Client: The target is a cupin type-2 domain-containing protein from a Rhodospirillaceae bacterium.

Target sequence: MRTRHRLRNPRCHTAPGRFSGRAGRQGVEPVRNEPNVRHIDDVEWETRPGRTDGVRWKLLVDSDRIPSHGFSLGILQFPAGTTLAAHHHGPQEIYWIREGEGELLIAGERQKVRPGSIIYIPENHVHGIANIGSRPLTIMWVFPTDTWAEVEYLFE

Starting binder: EVEVIDVTSLEELLRYDVTPISLRLDGDTFIARAKIIDKAHPDEPPREVEIRVPRSNENFERIMGYLKALAF

Computed backbone of the complex, before any changes:
Amino acid sequence: MRTRHRLRNPRCHTAPGRFSGRAGRQGVEPVRNEPNVRHIDDVEWETRPGRTDGVRWKLLVDSDRIPSHGFSLGILQFPAGTTLAAHHHGPQEIYWIREGEGELLIAGERQKVRPGSIIYIPENHVHGIANIGSRPLTIMWVFPTDTWAEVEYLFE
Amino acid sequence: EVEVIDVTSLEELLRYDVTPISLRLDGDTFIARAKIIDKAHPDEPPREVEIRVPRSNENFERIMGYLKALAF
């Protein structure tokens, strides 16, 4: 049986001489969060190194970016003719389609989605989505976790 | 036993085509299990590896971001 140890994940607050991000935020940050109001245009796109695949995203609410907790939210945009491969993860997820047209695979079913489509993905349900339109498919996603980084992705 | 690769730079990873099997943050270490193909030897079969990036690595966020972006 695993021990009852509490999470000892340092958020790098005490890492000497380095920067791992927000040094010194361990243990204090979640309680005293400030409101954060931004426009999506004020957040930079992140891309894969090499910059040739057209996939880009923004981490908008995420403890790695702002002093938030309990939700992580971002947007993903990917080109016509590409597919977000089928995968699953423990945390449930929400997709909200902002632009483009997609074909969603979830629960063994395929169905078309369009701007305004809302998808609830239960825990550990395999899902993927193809861009079947001629323009980028833009998806907002939400997890009930502090960060995107902590979500374990399984592709089998 | 799965081959373990301790990655110090993103340039090391860019030598490979990486197909993820799982991606997770385990304490202070980001871990990707993946099948890799050396781009210089594309006819060799994929081999399964575990790629590890400790948070203490000065390139942690860049490498972790790349590996996490393989989910896309």

Consultant: All structures and binding outcomes here are computed predictions, not measurements.

Client: What do the binder mutations K68->Y and F72->D do?

Consultant: Together they give a large predicted loss. In the parent sequence, K68 hydrogen-bonds to the backbone of target W148, A149 and V151, while F72 nestles against target V55, L76, L84 and W148. The mutant cannot be placed reliably, and either mutation could be responsible.

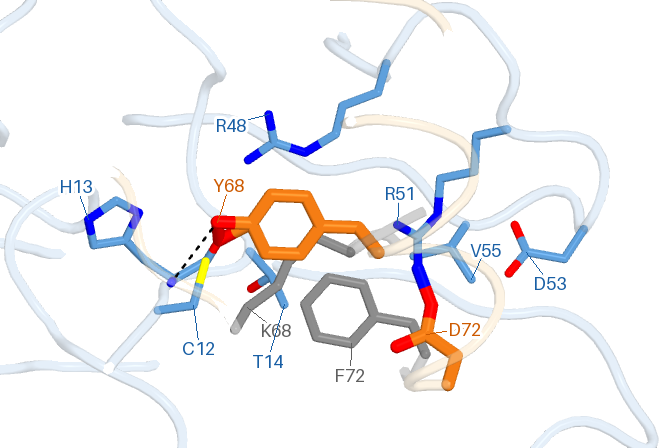
K68->Y and F72->D near target R48, R51 and V55, with old side chains gray, new ones orange and target residues blue. Dashes in these pictures mark polar contacts in a single prediction; a bond that most other predictions lack is treated as absent in the text.

Client: What about L70->D?

Consultant: This design is expected to be a weaker binder. L70 only grazes target R48, and the mutant's placement is uncertain, so the contacts offer no explanation.

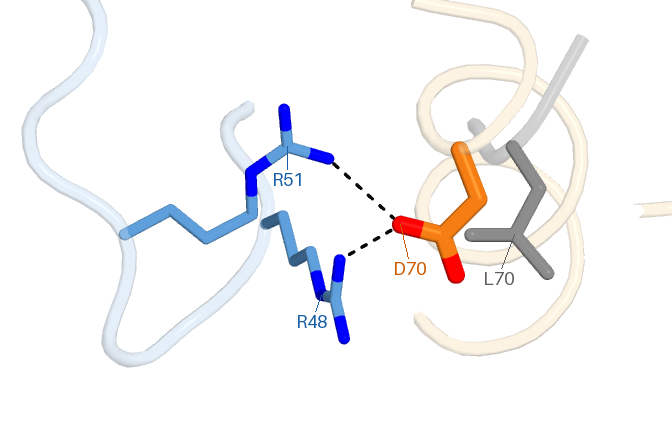
L70->D with target R48 and R51.

Client: And L70->A?

Consultant: That is predicted to be deleterious too, again without a dependable binding arrangement. Leucine may support this loop in ways its faint target contact does not reveal.

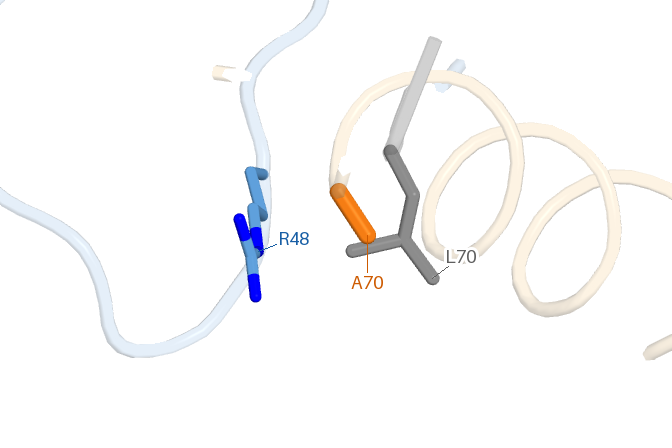
L70->A with target R48.

Client: How does E61->A fare?

Consultant: It brings a predicted loss. E61, in the binder's second helix, has no lasting target contact and the mutant's position is unresolved, leaving the cause unclear.

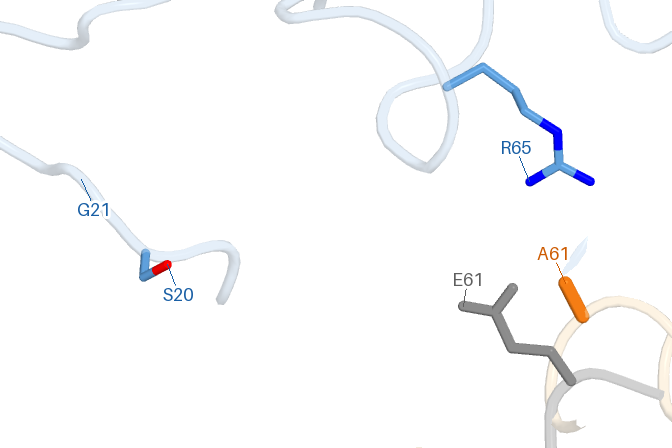
E61->A with target S20, G21 and R65.

Client: What happens with L23->H and A71->L?

Consultant: The pair is predicted to be strongly deleterious, with no trustworthy complex. L23, in the binder's second strand, pairs backbones with target Y153, and both it and A71 rest against target Y153 and F155. A more polar histidine or bulkier leucine might disturb that aromatic patch.

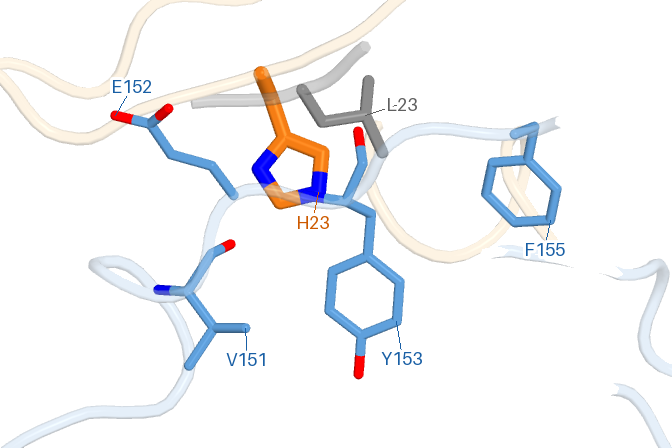
L23->H with target E152, Y153 and F155.

Client: What about K68->R alone?

Consultant: A much weaker binder is expected, and its docking is uncertain. Arginine keeps the positive charge, but its broad, flat tip probably cannot reproduce lysine's hydrogen bonds to the backbone of target W148, A149 and V151.

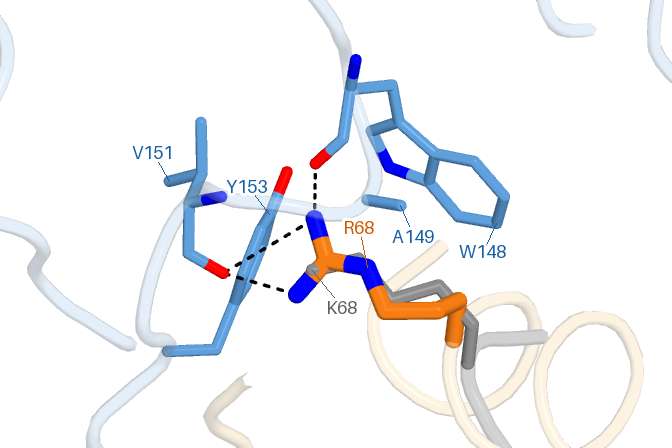
K68->R with target W148, A149, V151 and Y153.

Client: And R24->H with G27->H?

Consultant: The predicted loss is large. R24 lies against target E152, whose negative charge suits arginine, while loop residue G27 has no consistent target contact. Without a reliable mutant structure, lost charge and a strained loop both remain possible.

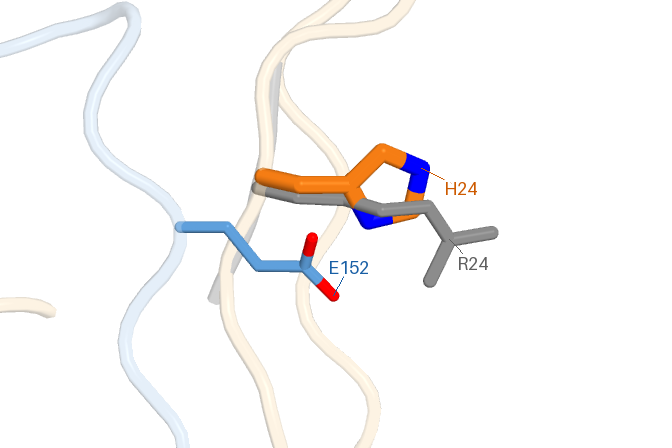
R24->H with target E152.

Client: What do E61->Q and A69->S do?

Consultant: They give a large predicted gain and enter the parent sequence. Unlike the uninvolved glutamate, Q61 hydrogen-bonds to target D64 and R65, plausibly because a neutral amide can donate and accept without repelling aspartate. S69 keeps alanine's contact with target W57 and now makes a backbone hydrogen bond to target R48. Binder A71 also reaches target H87. Neither mutation can be credited alone.

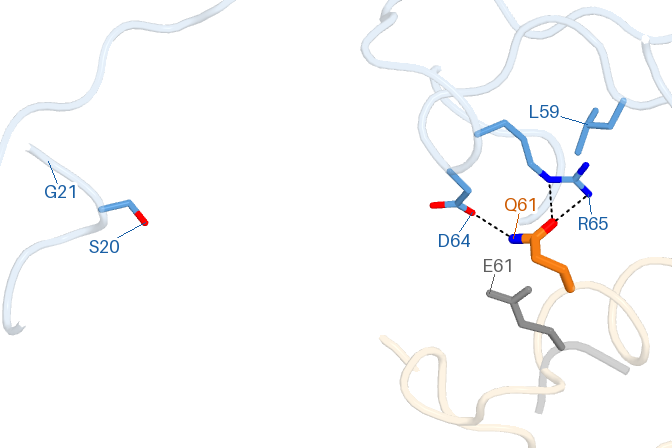
E61->Q with target L59, D64 and R65.

Client: How does M64->V compare with this new parent sequence?

Consultant: It is predicted to be deleterious. Methionine reaches from the second helix to target W148 and A149, whereas valine, apparently too short, makes no persistent contact. Binder R55 and Q61 also lose their bonds to target D64.

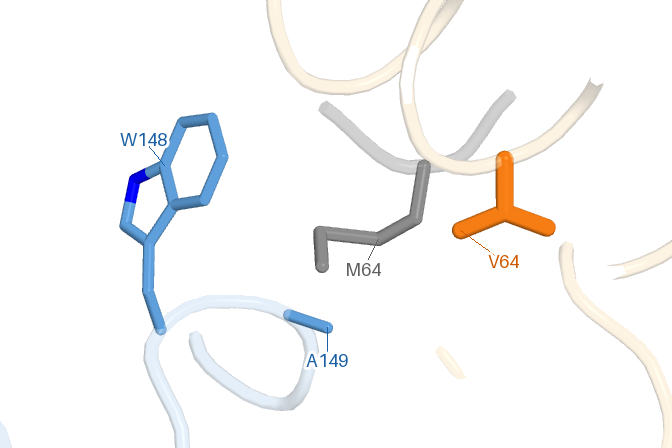
M64->V with target W148 and A149.

Client: And its helix neighbour, F60->R?

Consultant: This is expected to be a far weaker binder. F60 sits against target A149, and the mutant has no dependable placement. A charged side chain probably suits that nonpolar contact poorly.

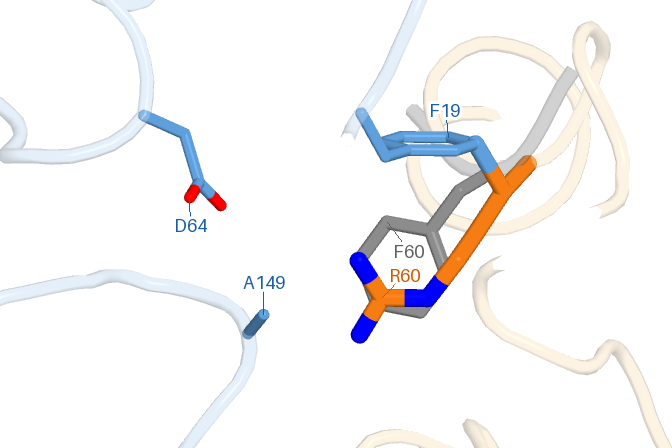
F60->R with target F19, D64 and A149.

Client: What about P20->L with R24->I?

Consultant: A large loss is predicted. P20 touches target F155 and R24 touches target E152, on either side of the strand pairing. The mutant complex is too uncertain to show which substitution matters.

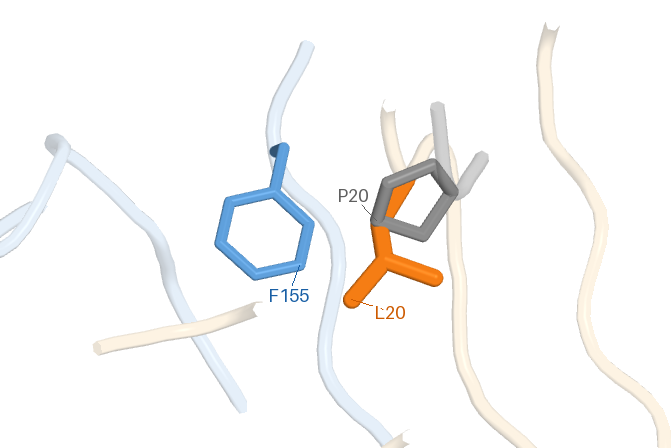
P20->L with target F155.

Client: What does L70->D do in the current parent sequence?

Consultant: Here it is predicted to be beneficial, and it is carried forward. Leucine only brushes target R48 and F155, whereas aspartate contacts target A85 and F155 and takes over binder A71's backbone hydrogen bond to A85. Binder L14 and Y66 gain contacts along the target's P49–R51 loop. Given the earlier predicted loss, the benefit appears to depend on Q61, S69 or both.

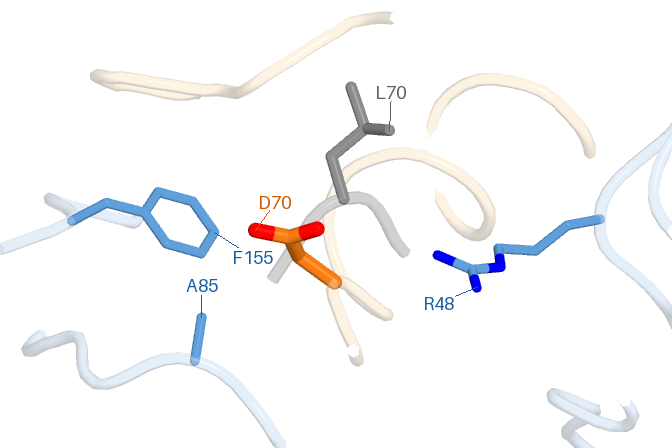
L70->D with target R48, A85 and F155.

Client: And L25->E with K68->F?

Consultant: They are predicted to be strongly deleterious, leaving no reliable placement. L25 touches target A149 and E150, where glutamate could meet charge repulsion, and phenylalanine cannot supply K68's hydrogen bonds. Either could account for the result.

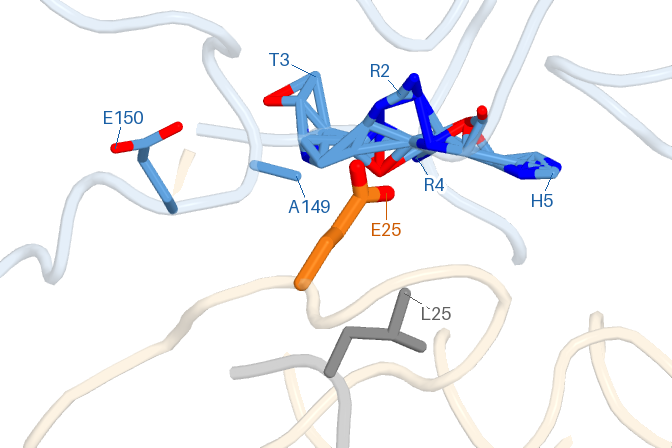
L25->E with target A149 and E150.

Client: How about G65->A?

Consultant: It produces a large predicted loss. Glycine, in the second helix, hardly meets target W57 and W148, while alanine presses against both. Binder D70 gains a salt bridge to target R48 but leaves target F155, and binder A71 loses its hydrogen bond to R48. The added methyl may crowd the tryptophans and displace the binder's tail.

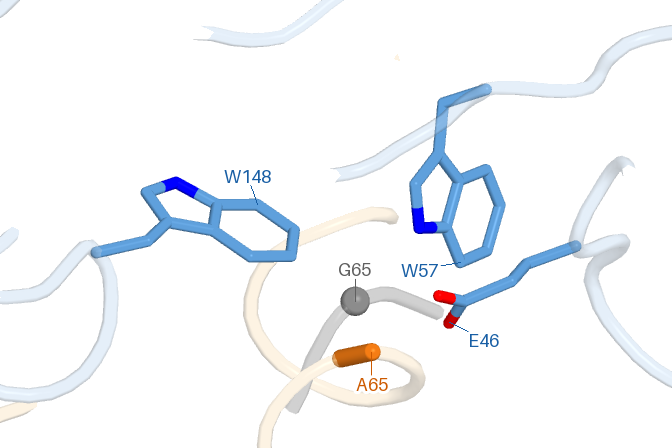
G65->A with target W57 and W148.

Client: What do L23->I and L25->R do?

Consultant: The design is expected to be a weaker binder. I23 preserves leucine's contacts with target Y153 and F155, while R25 trades target A149 and E150 for E152, including a backbone hydrogen bond. The binder shifts, and its L10 and L14 lose target P49 and G50, which may outweigh the new contacts. The mutations' separate effects are unknown.

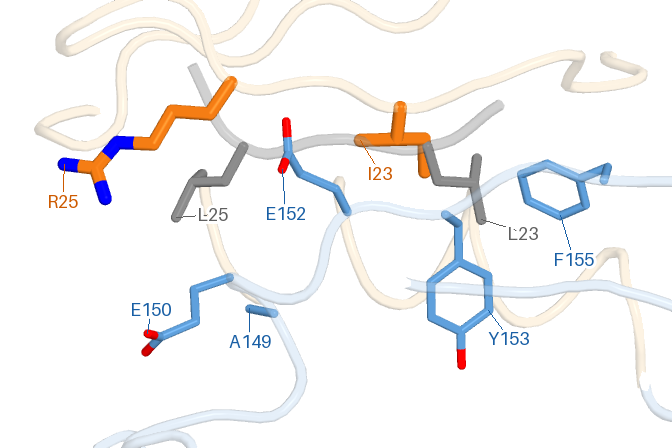
L23->I and L25->R with target A149, E150, E152, Y153 and F155.

Client: And D70->E?

Consultant: The prediction is a large loss. Glutamate gives up aspartate's contacts with target A85 and F155 and merely skims target R48. The binder shifts, and Q61 loses its hydrogen bond to target D64. With charge unchanged, the extra length is the likely problem.

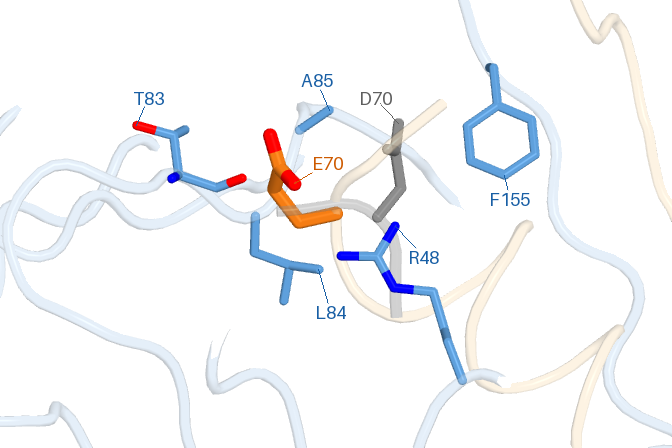
D70->E with target R48, A85 and F155.

Client: Which design is best overall?

Consultant: The one carrying E61->Q, A69->S and L70->D is expected to be a much stronger binder than the start, and its interface is modelled with confidence.

Final binder: EVEVIDVTSLEELLRYDVTPISLRLDGDTFIARAKIIDKAHPDEPPREVEIRVPRSNENFQRIMGYLKSDAF

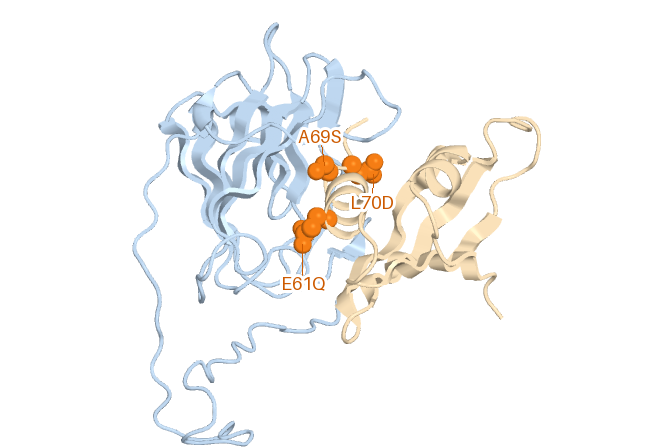
The final complex, with the target pale blue, the binder pale orange and side chains differing from the start as orange spheres.

Client: What does this target want from a binder?

Consultant: The predictions favor a strand whose I21 and L23 pair backbones with target F155 and Y153, alongside nonpolar P20 and L25, with R24 beside target E152. The evidence for these side chains comes only from paired mutations.

In the binder's second helix, they favor nonpolar F60 and long M64 against target A149, glycine at 65 beside the target's tryptophans, and lysine at 68 for the backbone of target W148, A149 and V151. Q61 facing target D64 and S69 beside target R48 are favored together. With those present, a short aspartate suits position 70, and the tail's backbone bonds to target A85 and T83 through D70 and F72.

They disfavor charge at binder position 60, valine at 64, and even seemingly conservative enlargements: alanine at 65, arginine at 68 and glutamate at 70.